Target, the copper chaperone PCu(A)C from Devosia: MKNLILAALVGGWATTVFGAELPMMLVDDLMVEEAWARVKPDGVEVYLVINNRNLTGVGPLGIEVPGATMTQVVRSDGGTFEPTLPPHAELYMQPGGVRVEATGISVGGKVPVSVSLGEARVTFNARILGAGEPPPDHHDYDHS

Starting antibody Fv, with VH and VL each numbered sequentially: VH: QITLKESGPTLVKPTQTLTLTCTFSGFSLSGGMVIVSWIRQPPGKALEWLASISSRDFKFYNPSLKSRLTVTKDTSKNQVVLTMTNMDPVDTATYYCARMDLEGLDYWGQGTLVTVSS VL: DIQMTQSPSSLSTSVGDRVTITCRASQDIKIFLAWYQQKPGKAPKLLIYDATSLQSGVASRFSGSGSGTDFTFTISSLQPEDVATYFCQQLYTLSLTFGQGTKLEIK

Predicted complex (target, then binder):
Amino acid sequence: MKNLILAALVGGWATTVFGAELPMMLVDDLMVEEAWARVKPDGVEVYLVINNRNLTGVGPLGIEVPGATMTQVVRSDGGTFEPTLPPHAELYMQPGGVRVEATGISVGGKVPVSVSLGEARVTFNARILGAGEPPPDHHDYDHS
Amino acid sequence: QITLKESGPTLVKPTQTLTLTCTFSGFSLSGGMVIVSWIRQPPGKALEWLASISSRDFKFYNPSLKSRLTVTKDTSKNQVVLTMTNMDPVDTATYYCARMDLEGLDYWGQGTLVTVSS
Amino acid sequence: DIQMTQSPSSLSTSVGDRVTITCRASQDIKIFLAWYQQKPGKAPKLLIYDATSLQSGVASRFSGSGSGTDFTFTISSLQPEDVATYFCQQLYTLSLTFGQGTKLEIK
Repeated sequence: MKNLILAALVGGWATTVFGAELPMMLVDDLMVEEAWARVKPDGVEVYLVINNRNLTGVGPLGIEVPGATMTQVVRSDGGTFEPTLPPHAELYMQPGGVRVEATGISVGGKVPVSVSLGEARVTFNARILGAGEPPPDHHDYDHS
Repeated sequence: QITLKESGPTLVKPTQTLTLTCTFSGFSLSGGMVIVSWIRQPPGKALEWLASISSRDFKFYNPSLKSRLTVTKDTSKNQVVLTMTNMDPVDTATYYCARMDLEGLDYWGQGTLVTVSS
Repeated sequence: DIQMTQSPSSLSTSVGDRVTITCRASQDIKIFLAWYQQKPGKAPKLLIYDATSLQSGVASRFSGSGSGTDFTFTISSLQPEDVATYFCQQLYTLSLTFGQGTKLEIK
């Protein structure tokens, strides 16, 4: 399977990501940092970590699971929305919280996911967690 | 249930330092998209943002007041502390702490009136 | 800093009337605008985020529109409990700024 080649205008510096999975830069200082998923009876639940390091807000984001008949981003209360990230905001998805619900898809070992902002787009795979496997540890990013 | 509450002195003399504590429950400042902000409102006037602190310990200050403000957090106590130096009668206001997530300032404390007078 | 200018500063109208309040930003803030309601003696309450999206638990008579620099807040049919001060707030930059507010009263 060929990796997606991302070529985008990024804050005066061209960045091309070859063969890499996450993290991926969608636009300048907007990173998709992590992705994982759980299998559900009629699809998958996907959890992303997206960090807006810009001094300004970004969004709304489009999130799709290629091959699904329906993809929605849902809040902990079940309502759907299109995410926006204020300056320095981090969208941290988790089971029971904000999450991507995709239905009408059957996956083997990885879930394809696409995130877009306007015409900018990145596509990557979310790793499927095993039964009882905890999602990646997501603590403060202050790793000095 | 998410709640926030401001505590600290209600009367401060000119030139003194004001220290206010925001104690919250129902959410954490460890990870995620949560910011706690301090906003004040002089009687009968507009809201003015003072400072914010994120779960990642990023701190943001109103540029016109930056030299007088310090914001810190104690994640283990679910507290955010605002310090404002060199208080003046014009700083008399109701001081709020509020939570900000992706939607905006969605939960506010009840506010505490701070009067600055001799 | 981004200046937020509201109009009108006060408004007195009747129950059942349509209410319109405008907010203008001094520069493009895309859709990063929120509307708040503040009743006397109370903390503000978030009504609308992202210019047009209704916060959970908020009555459907409230709505917002606009993008860029010009935004409108609407109450489709004024109710007695809607007496309050309303204000906009930009979240496009880290330096949060609020409109001056619009005091809404019933005749």

Nothing here has been tested in the laboratory; all structures and effects on binding are a model's predictions.

## Step 1: VL I31W and VL L91Y

Together, VL I31W and VL L91Y rank worse than the starting design, which remains the baseline. VL I31 only grazes target P60 and T84, as VL L91 does target P86 and P87. The variant cannot be placed reliably on the target. The larger aromatic rings may lack room, but neither replacement can be blamed alone.

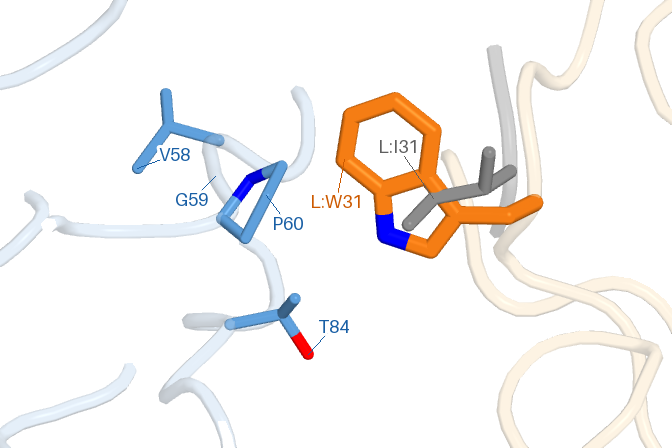
VL I31W beside target V58, G59, P60 and T84, with the old side chain gray, the new one orange and target residues blue. Throughout, dashed lines are the polar contacts of just the one model drawn; the text counts only contacts that most of the models share.

## Step 2: VH M33L

VH M33L ranks about level with the baseline and is not kept. The methionine, in CDR-H1, lies against target E90 and L91. Leucine meets A89 and E90 instead and forms a hydrogen bond with E90 between the two backbones, apparently an even exchange.

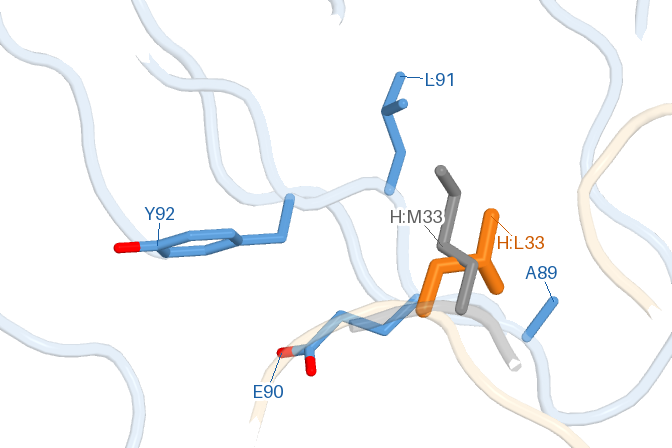
VH M33L with target A89, E90, L91 and Y92.

## Step 3: VH R56S and VL S56I

The variant carrying VH R56S and VL S56I is predicted to bind worse and is dropped. VH R56, in CDR-H2, sits near the similarly positive target R53, while VL S56, in CDR-L2, just reaches target D77. Removing a possible repulsion might seem helpful, but the variant has no dependable modelled arrangement, and the two effects cannot be separated.

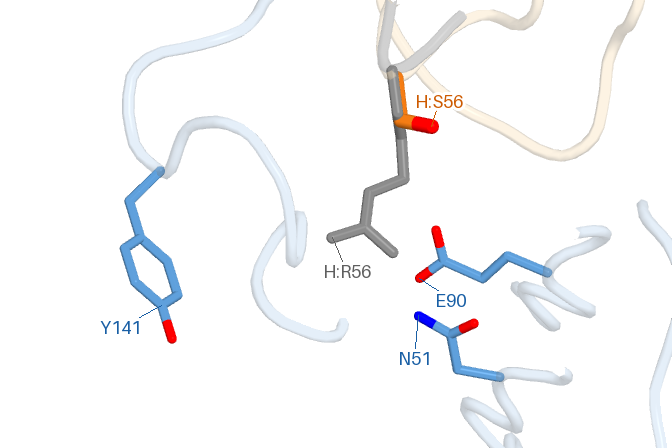
VH R56S with target N51, E90 and Y141.

## Step 4: VL F32K

VL F32K is inferior by the score, so phenylalanine stays. Its ring, in CDR-L1, covers target G57, V58 and T84. With lysine the model settles on no clear binding position, which suggests that a flexible, charged side chain is a poor substitute for a flat ring on this uncharged patch.

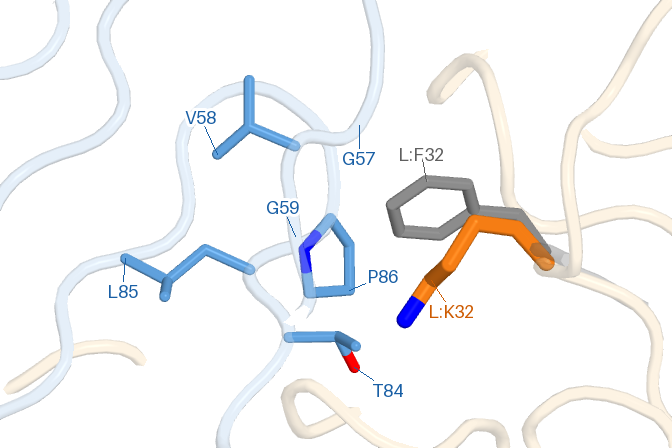
VL F32K, overlaid on the baseline pose, with target G57 to G59 and T84 to P86.

## Step 5: VL L94M

VL L94M leaves the ranking essentially unchanged and is not adopted. In CDR-L3, leucine touches target P87 and H88, whereas methionine retains only P87. Elsewhere, VH M33 gains contact with target A89. Either nonpolar side chain seems acceptable beside the proline.

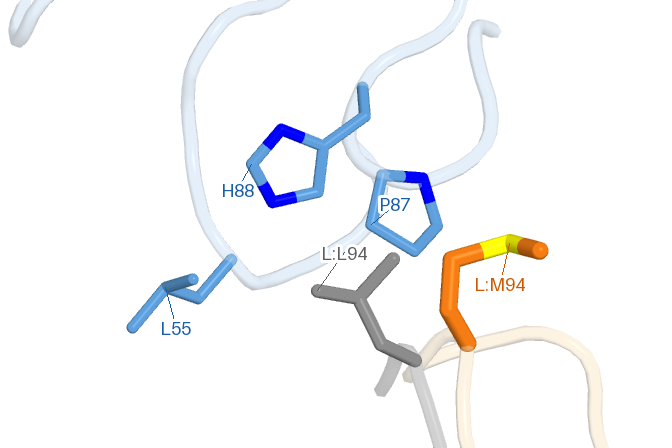
VL L94M with target L55, P87 and H88.

## Step 6: VH F58K and VL L94V

Combining VH F58K with VL L94V is superior by the score, and both enter the baseline. In CDR-H2, lysine rests against target H88 as phenylalanine does. The shorter valine keeps target P87 and gives up H88. VH R56 is also no longer close to target R53, which could ease repulsion, but the contacts do not clearly explain the gain or assign it to either replacement.

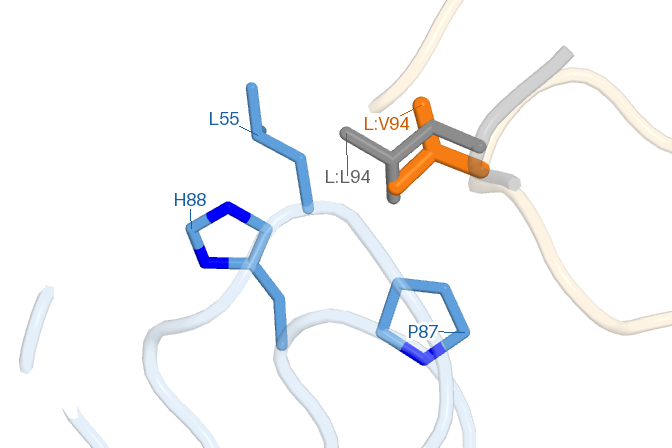
VL L94V with target L55, P87 and H88.

## Step 7: VH M33A and VL V94A

With VH M33A and VL V94A, predicted binding is about the same, and neither is retained. VH A33 keeps target E90 and adds a hydrogen bond between their backbones, but lacks methionine's contacts with P86, A89 and L91. VL A94 still reaches target P87. VH R56 leaves target Y141 and again approaches R53. Trimming both side chains has little net cost, suggesting that their bulk is dispensable.

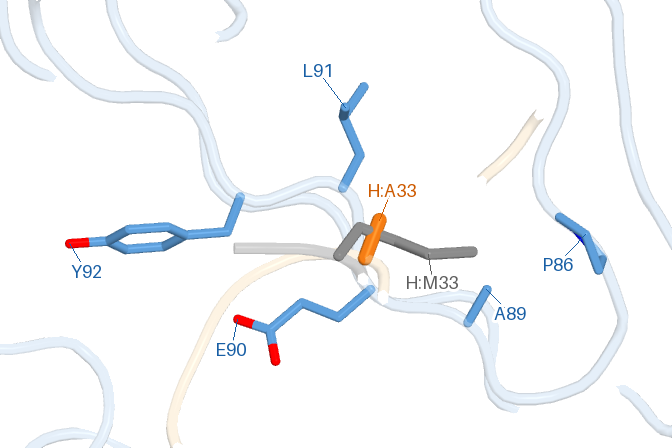
VH M33A with target P86, A89, E90, L91 and Y92.

## Step 8: VH S30H and VL L96F

The pair VH S30H and VL L96F ranks better and is carried forward. In CDR-H1, serine brushes target H139, and histidine makes no lasting contact. In CDR-L3, leucine has no consistent partner, whereas phenylalanine reaches target P86 and P87. Aromatic rings often stack well against prolines, making this a plausible source of the gain, although neither replacement is tested alone.

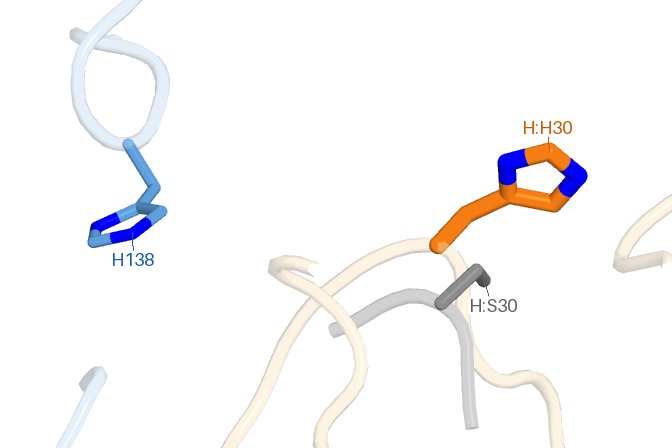
VH S30H with target H138.

## Step 9: VH F60H

VH F60H is comparable by the score, and the baseline stands. Both rings lie against target H88 from CDR-H2, and histidine adds a hydrogen bond to it. Losses elsewhere may offset that bond: VH R56 no longer touches or hydrogen-bonds to target H138, and VH E103 loses its packing against target R75.

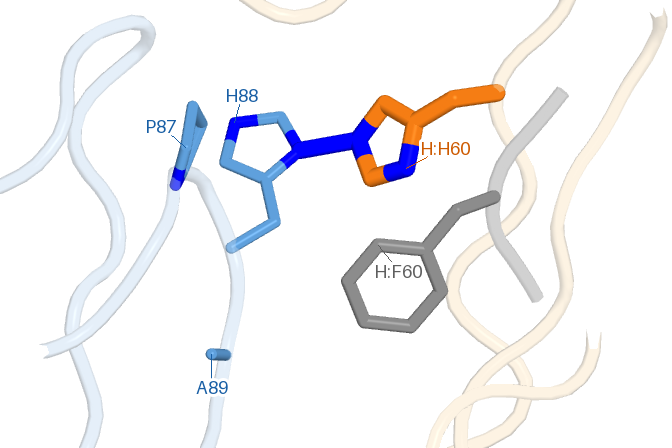
VH F60H with target P87, H88 and A89.

## Step 10: VH M33G

VH M33G is predicted to bind far better and becomes the baseline. Methionine's packing against target E90 and L91 gives way to a backbone hydrogen bond to E90. VH R56 gains contact with target N51, VL F32 with target P86, and VL V94 with target L55. Meanwhile, VH R56 releases target H138, and VH L102 releases target F81.

The hydrogen bond alone is an unlikely explanation, since leucine and alanine also bond to E90 in earlier baselines without improving the ranking. Having no side chain at all may let the loop take a shape that seats the whole Fv more favorably.

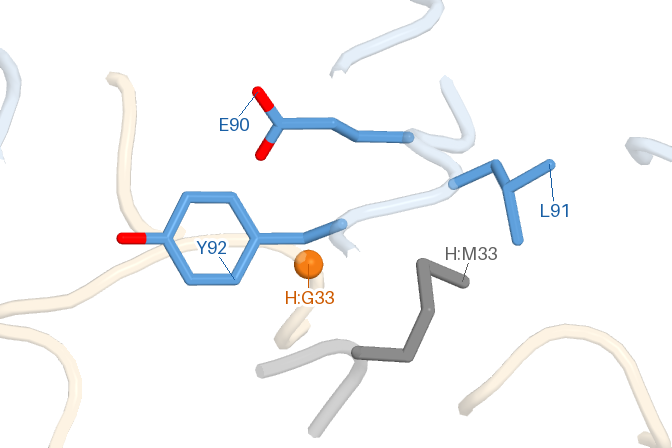
VH M33G with target E90, L91 and Y92.

## Step 11: VH L102R and VL F32V

VH L102R with VL F32V ranks far worse, and both are discarded. In the baseline, VH L102 of CDR-H3 nestles against target L85 and L91, and VL F32 spans target G57, V58, T84 and P86. No trustworthy complex emerges for the variant. Placing a charge among leucines and replacing the broad ring with a small side chain could both disrupt packing, in unknown proportions.

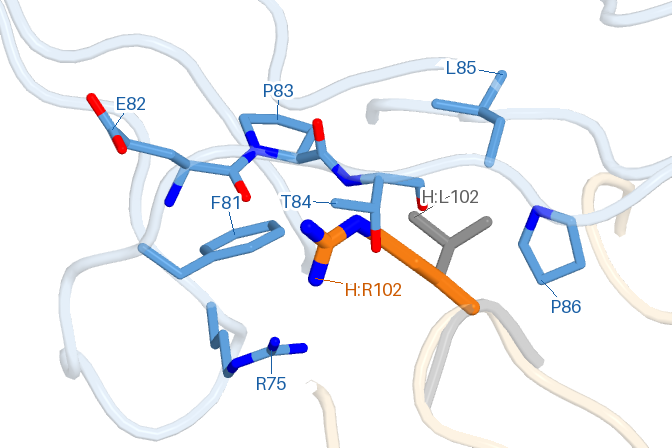
VH L102R, overlaid on the baseline pose, with target R75 and F81 to P86.

## Step 12: VH V34L

VH V34L makes no appreciable difference to the ranking and is left out. Neither side chain at this CDR-H1 position is in sustained contact with the target, consistent with a conservative replacement having little effect.

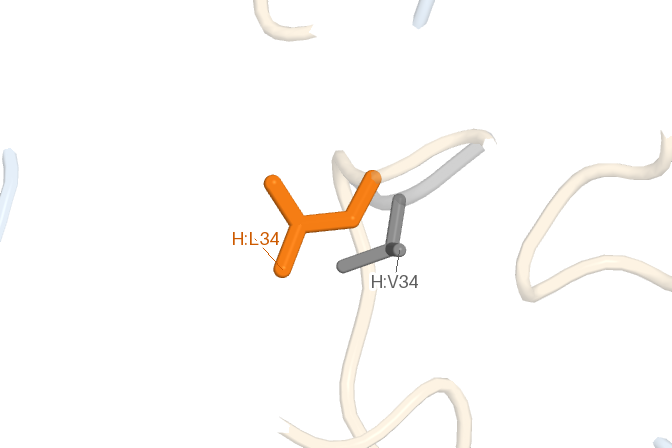
VH V34L, with no target residue near enough to draw.

## Step 13: VH K58I

VH K58I ranks on a par with the baseline, which keeps lysine. Isoleucine meets target H88 just as lysine and the original phenylalanine do, so a positive charge does not appear necessary here.

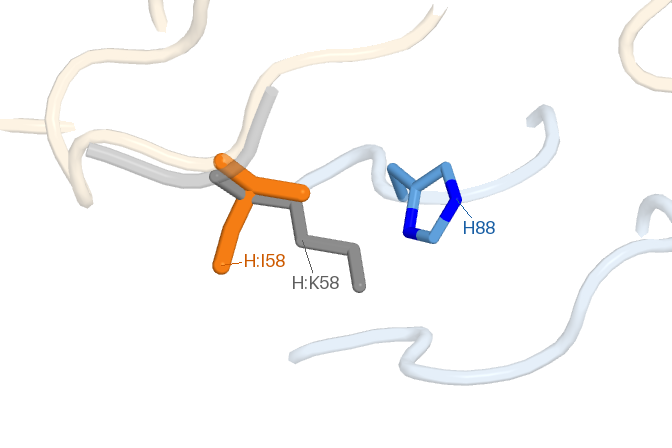
VH K58I with target H88.

## Step 14: VH R56S

On its own, VH R56S is inferior by the score, and arginine is retained. In this baseline it forms salt bridges with target E33 and E90 and lies along N51 and E90. Serine, short and neutral, makes only a glancing contact with target H139. Losing the arginine's reach and charge pairing probably accounts for the decline.

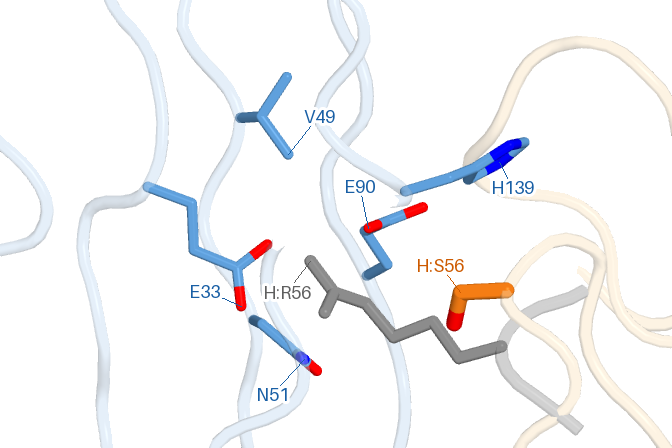
VH R56S with target E33, V49, N51, E90 and H139.

## Step 15: VH S55R

VH S55R is predicted to bind about as well as the baseline and is not taken up. The CDR-H2 serine scarcely reaches target E90, whereas arginine forms a salt bridge with it and leans on target Y92. Target D142 also gains a salt bridge with VH K73 and a backbone hydrogen bond with VH T75. However, the bond from VH G33 to target E90 disappears, perhaps cancelling these additions.

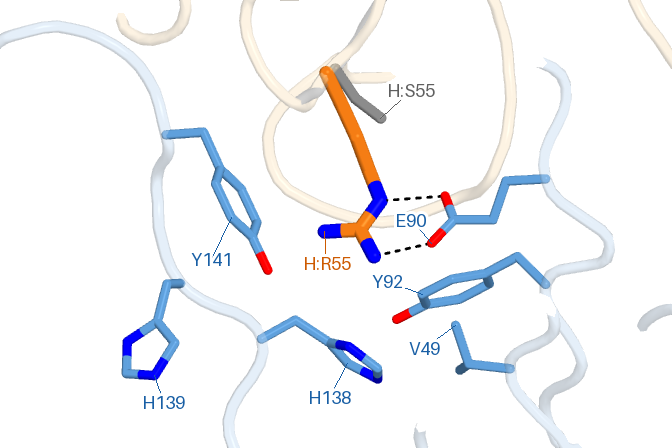
VH S55R with target V49, E90, Y92, H138, H139 and Y141.

## Step 16: VH H30N

After VH H30N the ranking hardly moves, and histidine stays. Both residues only skim target H139, suggesting that this position contributes little directly.

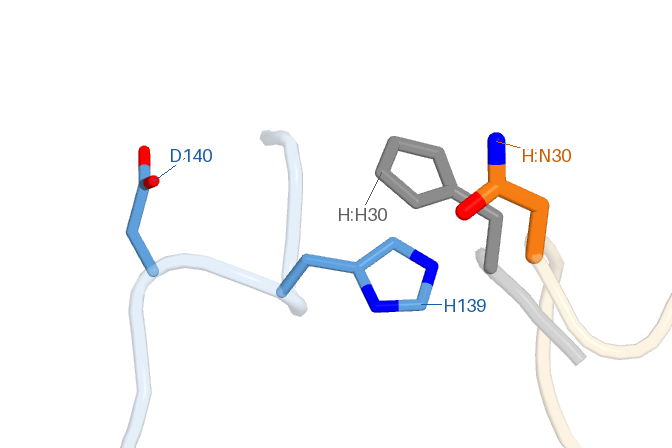
VH H30N with target H139 and D140.

## The final design and what the predictions favor

The best design overall is the baseline set in step 10: VH: QITLKESGPTLVKPTQTLTLTCTFSGFSLHGGGVIVSWIRQPPGKALEWLASISSRDKKFYNPSLKSRLTVTKDTSKNQVVLTMTNMDPVDTATYYCARMDLEGLDYWGQGTLVTVSS VL: DIQMTQSPSSLSTSVGDRVTITCRASQDIKIFLAWYQQKPGKAPKLLIYDATSLQSGVASRFSGSGSGTDFTFTISSLQPEDVATYFCQQLYTVSFTFGQGTKLEIK

It carries VH S30H, M33G and F58K together with VL L94V and L96F. It ranks far better than the start, and its interface is modelled with confidence.

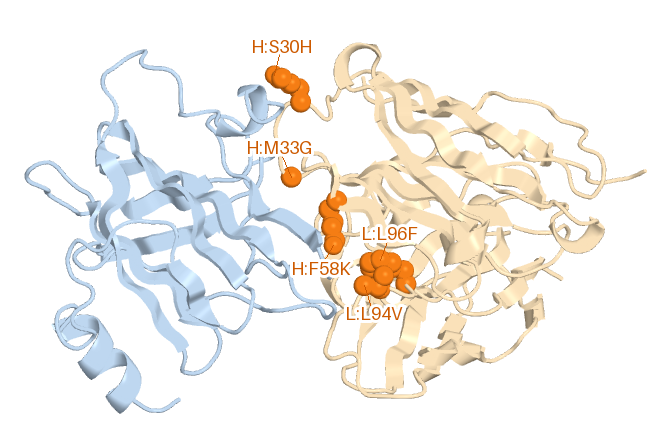
The final complex, with the target pale blue, the Fv pale orange and side chains that differ from the start as orange spheres.

The predictions favor nonpolar and aromatic cover over the target stretch from T84 to L91. VH L102 meets target L85 and L91, VH M100 and VL L91 meet target P86, and VL V94 and F96 meet target P87. VH K58 and F60 lie against target H88, and VH I35 against target A89. The ring of VL F32 links this stretch to the target loop at G57 and V58, where VL Y92 adds packing and a backbone hydrogen bond.

Near target E90, the predictions favor glycine at VH 33 and a long, positive side chain at VH 56 that also pairs with target E33. Further polar contacts join VH E103 and VL Y49 to target R75, and VL D50 to target T84, although no step varies these positions.

VH 30, 34, 55, 58 and 60 and VL 94 tolerate the alternatives tried, and an extra hydrogen bond or salt bridge does not necessarily improve the ranking. The predictions argue against lysine at VL 32 and serine at VH 56. On the evidence of paired replacements only, they also disfavor large aromatics at VL 31 and 91, and especially arginine at VH 102 combined with valine at VL 32.